The target is the putative mRNA interferase YoeB, or possibly one domain of it. The site lies across several of its strands and the adjoining loops and helices, and the binder is a nanobody. All structures and outcomes here are predictions, untested by experiment.

Target sequence: MSLYNLKFTKKSFKDFQKLKSEKLDNKARKLWTELKNNPRPISSEKLVGNLKGCYSLRINIKHRLIYEIFEDEKIVLIISLSGHYE

Starting nanobody: DVQLQASGGGSVQAGGSLRLSCVASQNISRFREVGWYRQVPGSQRERVALIDEDVTIYAGSVEGRFTISRDNAKNSIYLQMNNLKPEDSAVYYCRAKGPNDYWGQGTQVTVSS

Co-folded model of the target and the binder:
């Protein structure tokens, strides 16, 4: 069972710093650790429009983890960890 | 509505270099993901390199030899290909991905041993 490698955009890195100040960093880490083993958990939601091909996981009522899966390369790209994508 | 024009292909000896260019008819900055794909007759089109936001992702077979870049001011996507091998021979297609997918017409790369 192969793990996916995580990559983070500059935006997601900045978002994570914000989540740390809101004491949500452990929750974010738990979610992306799950993605390393299962990039399509039942709770994930496929996105449309400008984010077509991306997925979303809820961090809390305010924040979502937005990511994309590159199967051949075994990469999960974390695009965003904060705010709304609309 | 968006047209992509690929160029820069040609014949080169193994170990050589080529630089592919892809010029868009409209502002390419509106596309979050841009990339290069290649296809050998009888095979599926495969991803070579892409830029998603500020992150580059490469196929394992080309990592360290190929470099993708984009120049939004020139509406262009580039692929610098160094240390070319015969197995890199293919038609190379640029792609701009958004709500719709746009593809270039392809440019042939032939690498002889």
């Amino acid at each position: 069972m192969s793990l996916y490698n995580l990559k983070f955009t500059k935006k997601s890195f900045k978002d994570f710093q914000k989540l740390k100040s809101e004491k949500l960093d452990n929750k974010a880490r738990k979610l992306w650790t799950e993605l390393k083993n299962n990039p399509r958990p039942i709770s994930s939601e496929k996105l449309v429009g400008n984010l077509k091909g991306c997925y979303s996981l809820r961090i809390n009522i305010k924040h979502r983890l937005i990511y994309e899966i590159f199967e051949d390369e075994k990469i999960v790209l974390i695009i965003s960890l904060s705010g709304h994508y609309e | 509505d968006v047209q992509l024009q690929a160029s820069g292909g040609g014949s080169v000896q193994a170990g050589g270099s080529l630089r592919l260019s892809c010029v868009a008819s409209q502002n390419i900055s509106r596309f979050r993901e841009v990339g290069w794909y290649r296809q050998v007759p009888g095979s599926q089109r495969e991803r070579v390199a892409l830029i998603d936001e500020d992150v580059t992702i490469y196929a394992g077979s080309v990592e360290g030899r190929f470099t993708i870049s984009r120049d939004n001011a020139k509406n262009s996507i580039y692929l610098q290909m160094n240390n070319l091998k015969p197995e890199d021979s293919a038609v190379y297609y640029c792609r701009a991905k958004g709500p719709n997918d746009y593809w270039g017409q392809g440019t042939q790369v032939t690498v002889s041993s």

Residues are numbered sequentially along each chain, without an antibody numbering scheme. Initially, the binder's CDR2 loop lies against target Lys7, Thr9, Lys10, Phe70, Ile75 and Leu77. Binder Arg32 and Lys97 form salt bridges with target Glu68, and framework Arg47 forms one with target Glu73. Each trial mutates the parent sequence, meaning the best design so far.

## Trial 1

Leu50Ile alters a CDR2 residue resting on target Phe70, and Lys97Glu reverses the CDR3 charge paired with target Glu68. The predicted change in binding is a large decrease. No reliable pose emerges. Repulsion from Glu68 is plausible, though the two mutations cannot be separated.

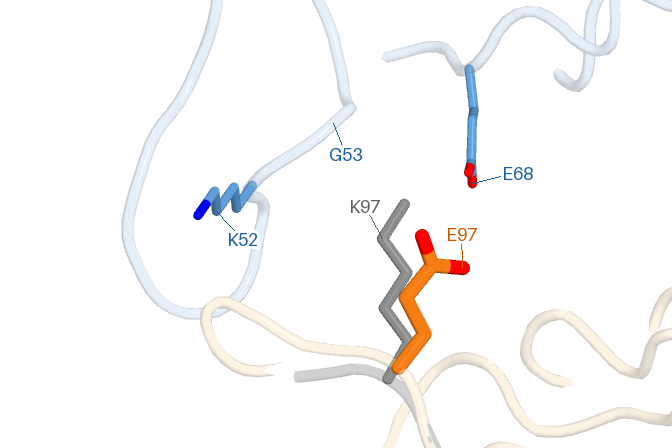
Lys97Glu, overlaid on the parent's pose near target Lys52, Gly53 and Glu68, with the old side chain gray, the new one orange and target residues blue. In every panel, a dashed line is a polar contact in that particular model; the discussion ignores those that don't recur across predictions.

## Trial 2

Glu33His replaces a CDR1 acid near target Glu68, Asp54Tyr a residue touching Thr9 and hydrogen-bonding to the Lys10 backbone, and Pro99Tyr one grazing the target's Gly49–Lys52 loop. The binder likely ranks far below the parent sequence. Its placement becomes uncertain, perhaps because tyrosine cannot reproduce the compact aspartate's hydrogen bond.

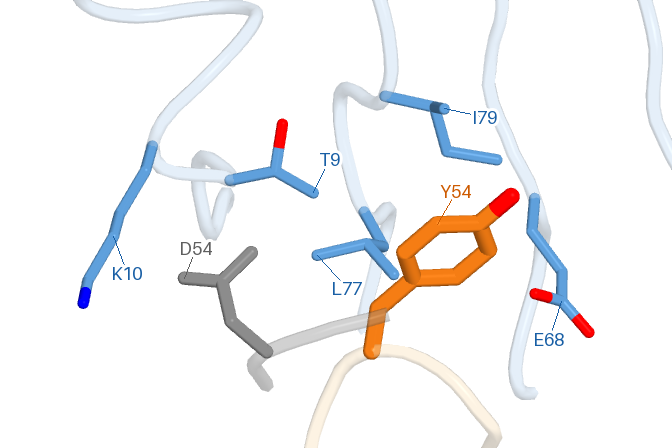
Asp54Tyr with target Thr9, Lys10 and Leu77.

## Trial 3

Asp52Trp replaces an acid lying on target Leu77 near Glu68. Tyr58Phe and Pro99Ala alter residues that brush target Glu73 and the Gly49–Lys52 loop, respectively. Together they are predicted to stabilize the complex, and all are carried forward.

Binder Trp52 hydrogen-bonds to Glu68 and covers Leu77 and Ile79, while the other two remain peripheral. Exchanging a repelled charge for a large ring with a hydrogen-bond donor probably outweighs the loss of binder Arg32's salt bridge and Glu53's contact with target Thr9.

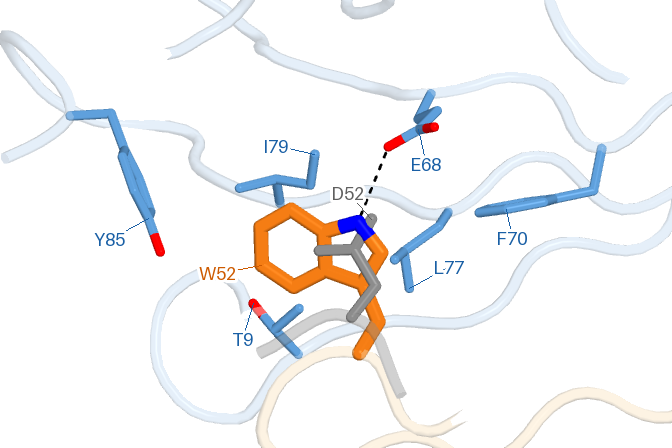
Asp52Trp with target Glu68, Leu77 and Ile79.

## Trial 4

Arg32Trp and Glu53His replace residues now hydrogen-bonded to target Tyr85, with the arginine also bonding to the Glu86 backbone. Lys97His alters a residue now only skimming target Lys52 and Glu68. Predicted binding falls sharply, and no dependable pose remains. Removing two positive charges near acidic Glu68 may contribute.

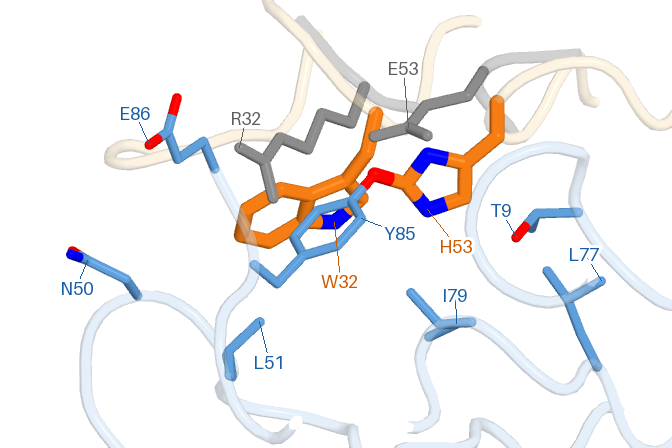
Arg32Trp and Glu53His with target Tyr85 and Glu86.

## Trial 5

Glu33Asp shortens the acid near target Glu68, while Phe58Leu and Ala59Phe change residues just reaching Glu73. The variant is expected to rank well below its parent.

Binder Asp33 still faces a like charge, and Leu58 stays marginal. Phe59 gains contact with target Phe70 and Glu73, but binder Thr56 loses its backbone bond to Lys7 and Ile57 leaves Glu73. The added bulk may displace CDR2.

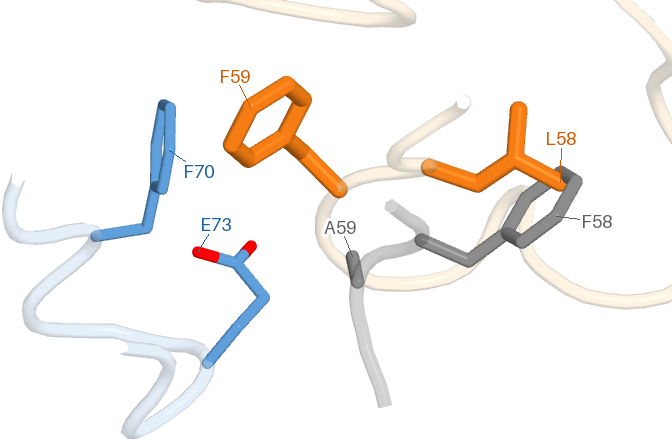
Ala59Phe and Phe58Leu with target Phe70 and Glu73.

## Trial 6

Glu53Ala removes a hydrogen bond to target Tyr85, and Lys97Arg lengthens a side chain that scarcely reaches Lys52 and Glu68. The modelled complex becomes more stable, and both mutations join the parent sequence.

Binder Ala53 has no lasting contact, but Arg97 forms a salt bridge with Glu68 and a hydrogen bond to the Lys52 backbone, which binder Arg32 now also engages. Arginine's broad charged tip probably lets it serve both partners.

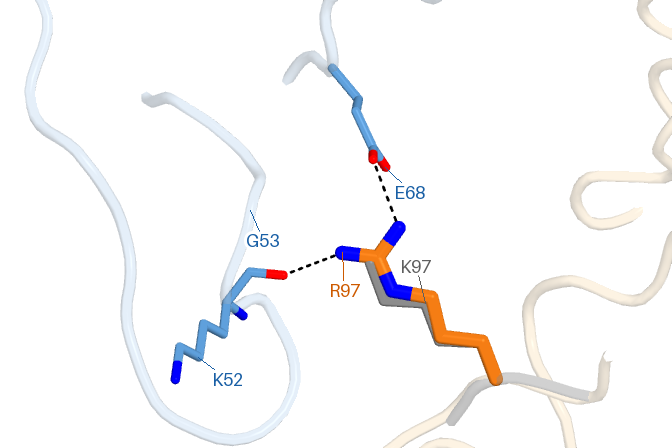
Lys97Arg with target Lys52, Gly53 and Glu68.

## Trial 7

Arg32Tyr replaces a hydrogen-bond donor to the backbone of target Asn50 and Lys52. Val55Thr alters a residue nestled against target Lys7, Thr9 and Leu77, and Gly98Ser one grazing Asn50. The computed effect on binding is a large decrease.

Binder Tyr32 and Ser98 only brush Asn50, and both Thr55 and Asp54 lose contact with Thr9. Lost hydrogen bonds and looser CDR2 packing could each be responsible.

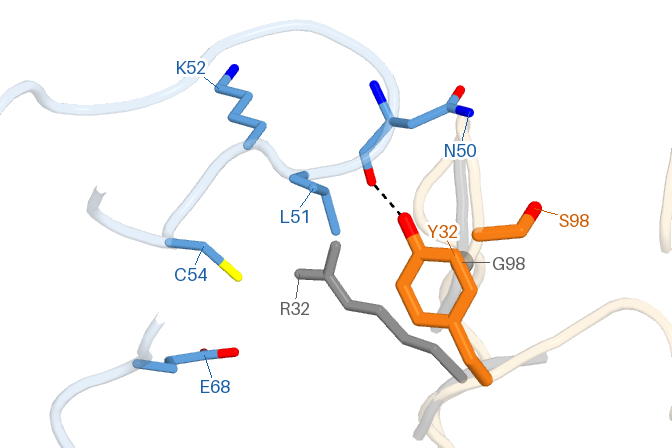
Arg32Tyr and Gly98Ser with target Asn50 and Lys52.

## Trial 8

Arg32Lys changes the same donor, Leu50Val shortens the residue on target Phe70, and Thr56Ile alters one whose backbone bonds to Lys7. This binder likely ranks above the parent sequence, and replaces it.

Binder Lys32 keeps the bond to target Lys52, and Ile56 keeps the bond to Lys7. Val50 largely withdraws from Phe70, which Trp52 now contacts. The smaller valine may make room for the ring, although no mutation is tested alone.

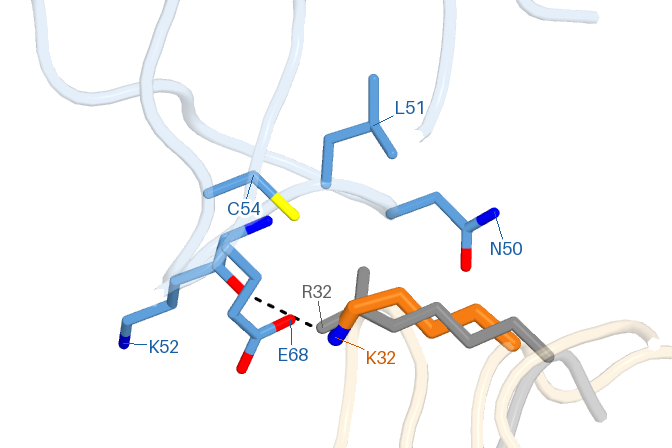
Arg32Lys with target Asn50, Lys52 and Glu68.

## Trial 9

Arg30Ser changes a residue without a stable contact, and Gly98Ser one skimming target Gly49 and Asn50. Trp52Phe replaces the ring that bonds to target Glu68 and covers Phe70, Leu77 and Ile79. These mutations are predicted to destabilize the complex.

Binder Phe52 preserves the packing but cannot donate the hydrogen bond. Ser30 and Ser98 add no contacts, and Ala99 loses a backbone bond it had been making to target Asn50. Either missing bond could matter.

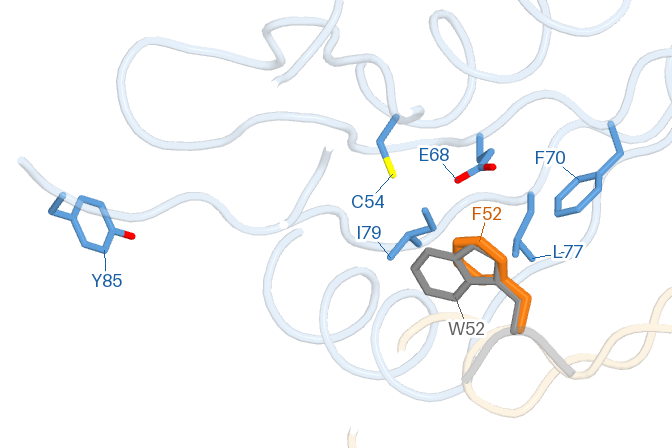
Trp52Phe with target Glu68, Phe70, Leu77 and Ile79.

## Trial 10

Asp54Glu lengthens the residue on target Thr9 and Lys10, Ile56Lys alters the one bonded to Lys7, and Arg97Glu reverses the charge engaging Glu68 and Lys52. Predicted binding decreases.

Binder Glu54 holds Lys10 but leaves Thr9, Lys56 loses the Lys7 bond, and Glu97 merely grazes Lys52. Binder Lys32 and Ala99 also lose their hydrogen bonds. Placing like charges near target Lys7 and Glu68 probably loosens the interface.

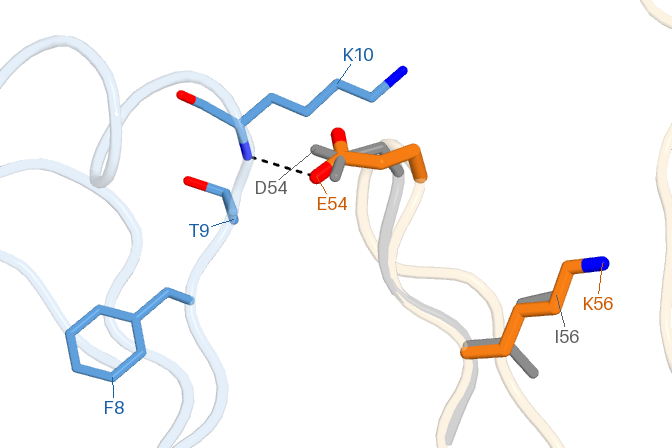
Asp54Glu and Ile56Lys with target Phe8, Thr9 and Lys10.

## Trial 11

Glu33Val removes the acid near target Glu68, Ile57Leu reshapes a side chain seated on Phe70, Glu73 and Ile75, and Gly98Thr enlarges a residue beside Gly49 and Asn50. The design likely ranks far below its parent, with no convincing pose. Isoleucine's shape or glycine's flexibility may matter, but the contacts cannot settle this.

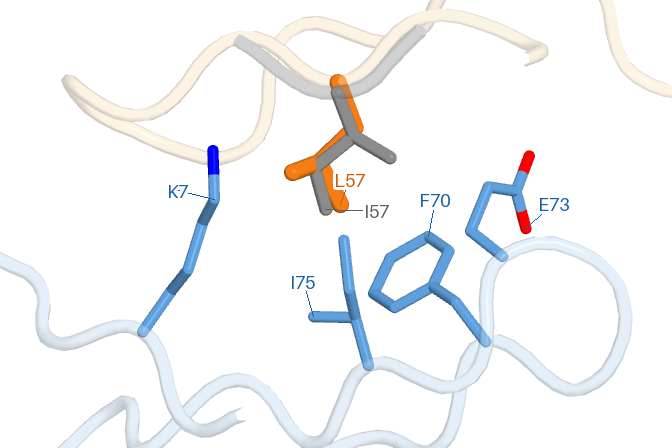
Ile57Leu with target Phe70, Glu73 and Ile75.

## Trial 12

Trp52Leu removes the ring bonded to target Glu68, Val55Thr adds polarity against Lys7, Thr9 and Leu77, and Ala99His alters the residue bonded to Asn50. The modelled complex is strongly destabilized.

Binder Leu52 retains hydrophobic contacts and His99 rests on Gly49 and Asn50, but both hydrogen bonds disappear, and Thr55 again leaves Thr9. These losses apparently outweigh a new salt bridge from binder Lys32 to Glu68 and added packing of Arg47 on target Glu73.

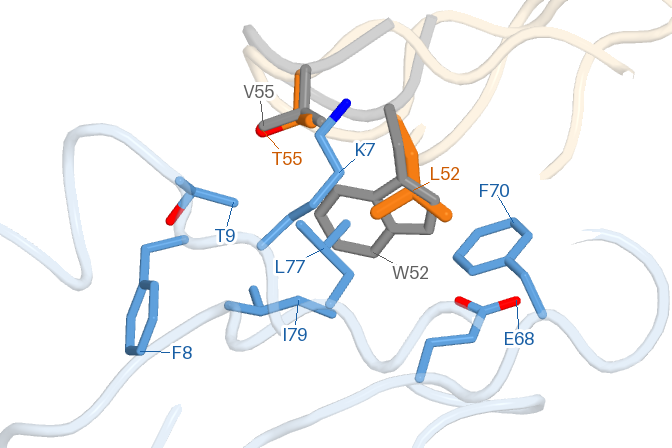
Trp52Leu and Val55Thr with target Thr9, Glu68 and Leu77.

## Trial 13

Ala53Lys adds charge at a position with no regular contact, and Ile57His changes the residue on target Phe70, Glu73 and Ile75. Computed binding drops steeply, and the pose is unresolved. A polar ring may suit this largely hydrophobic patch poorly, though the lysine could contribute.

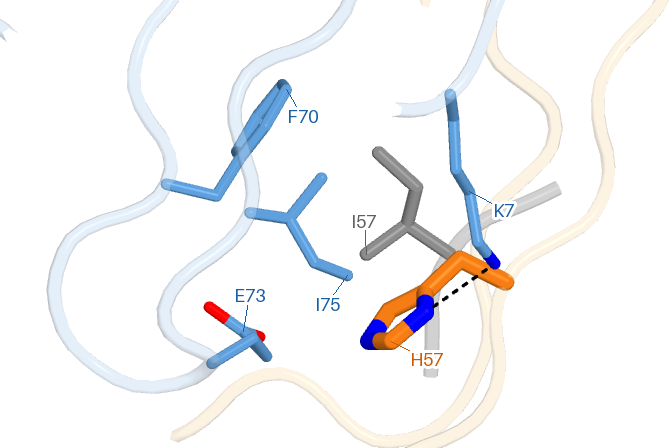
Ile57His with target Phe70, Glu73 and Ile75.

## Trial 14

Ile57Met puts a flexible chain on that same patch, and Ala59Lys alters a residue at the edge of target Glu73. The binder is expected to rank below the parent sequence.

Binder Met57 keeps Phe70 and Ile75 but trades Glu73 for target Lys7, and Lys59 finds no steady partner. Binder Arg47 gains packing on Glu73, while Arg97 loses its bond to target Lys52. Hydrophobicity alone seems insufficient at position 57.

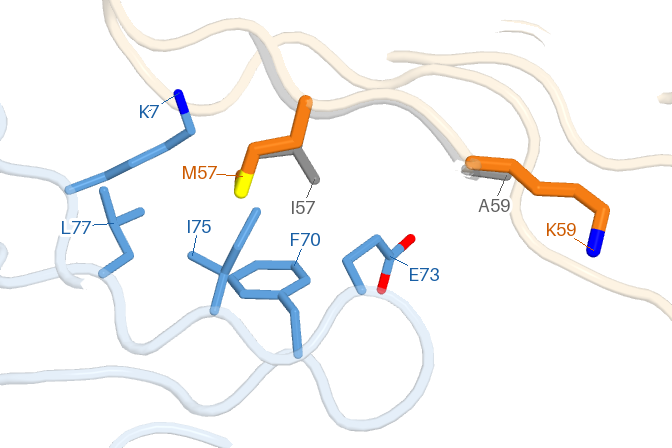
Ile57Met and Ala59Lys with target Lys7, Phe70 and Glu73.

## Trial 15

Asp54Ser, Val55Pro and Ile56Leu change consecutive residues running along target Lys7 to Lys10, two of them hydrogen-bonded to it. They are predicted to destabilize the complex greatly, leaving no trustworthy pose. Proline may distort the backbone that positions those bonds.

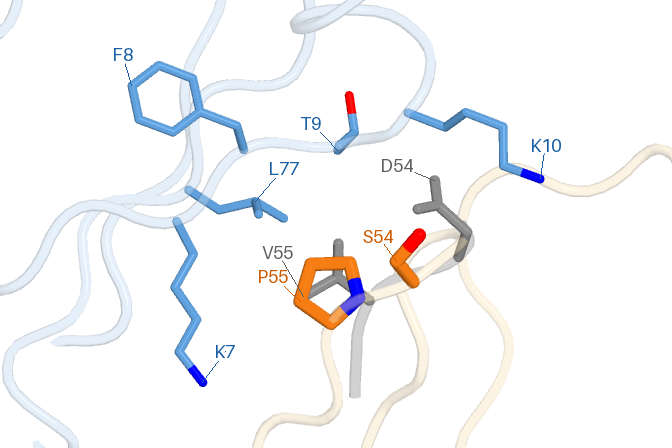
Val55Pro and Asp54Ser with target Lys7, Thr9 and Lys10.

## Trial 16

Lys32Leu removes the donor to the target's Lys52 backbone, Val55Tyr enlarges the residue against Lys7, Thr9 and Leu77, and Ala59Asn alters one bordering Glu73. Predicted binding decreases greatly, and the binder cannot be placed reliably. Leucine cannot supply the bond, and tyrosine may crowd the space valine fills.

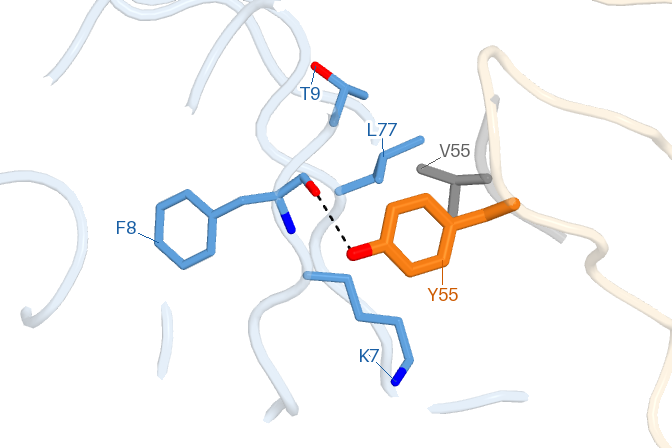
Val55Tyr with target Lys7, Thr9 and Leu77.

## What the predictions favor

The best design comes from trial 8 and carries Arg32Lys, Leu50Val, Asp52Trp, Glu53Ala, Thr56Ile, Tyr58Phe, Lys97Arg and Pro99Ala. Its interface is modelled with confidence, and its predicted binding is far better than the starting nanobody's.

Final sequence: DVQLQASGGGSVQAGGSLRLSCVASQNISRFKEVGWYRQVPGSQRERVAVIWADVIIFAGSVEGRFTISRDNAKNSIYLQMNNLKPEDSAVYYCRARGANDYWGQGTQVTVSS

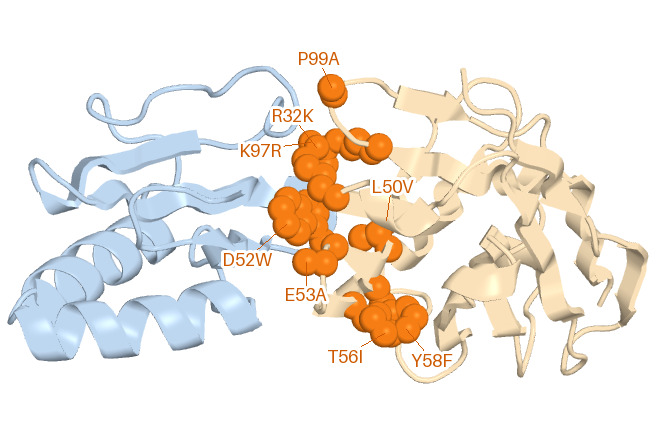
The final complex, with the target pale blue, the binder pale orange and side chains that differ from the start as orange spheres.

Because mutations come in groups, individual preferences remain inferences. The predictions favor tryptophan at binder position 52, covering target Phe70, Leu77 and Ile79 while bonding to Glu68. Compact, branched hydrophobic residues flank it on the target surface: binder Val55 against Lys7, Thr9 and Leu77, and Ile57 against Phe70 and Ile75. Binder Asp54 and the backbone of residue 56 secure CDR2 to target Lys10 and Lys7.

Around this core, the models favor positive side chains: Arg97 for target Glu68 and the Lys52 backbone, lysine or arginine at 32 for that same backbone, and Arg47 for target Glu73. Small residues suit binder positions 59, 98 and 99, the last bonding through its backbone to target Asn50.

The changes to avoid, on these predictions, are an acid at binder position 97, an uncharged residue at 32, loss of the donor at 52, and altered shape or polarity at 54, 55 or 57. Binder Glu33 still sits near a like charge, yet no variant replacing it is predicted to bind better.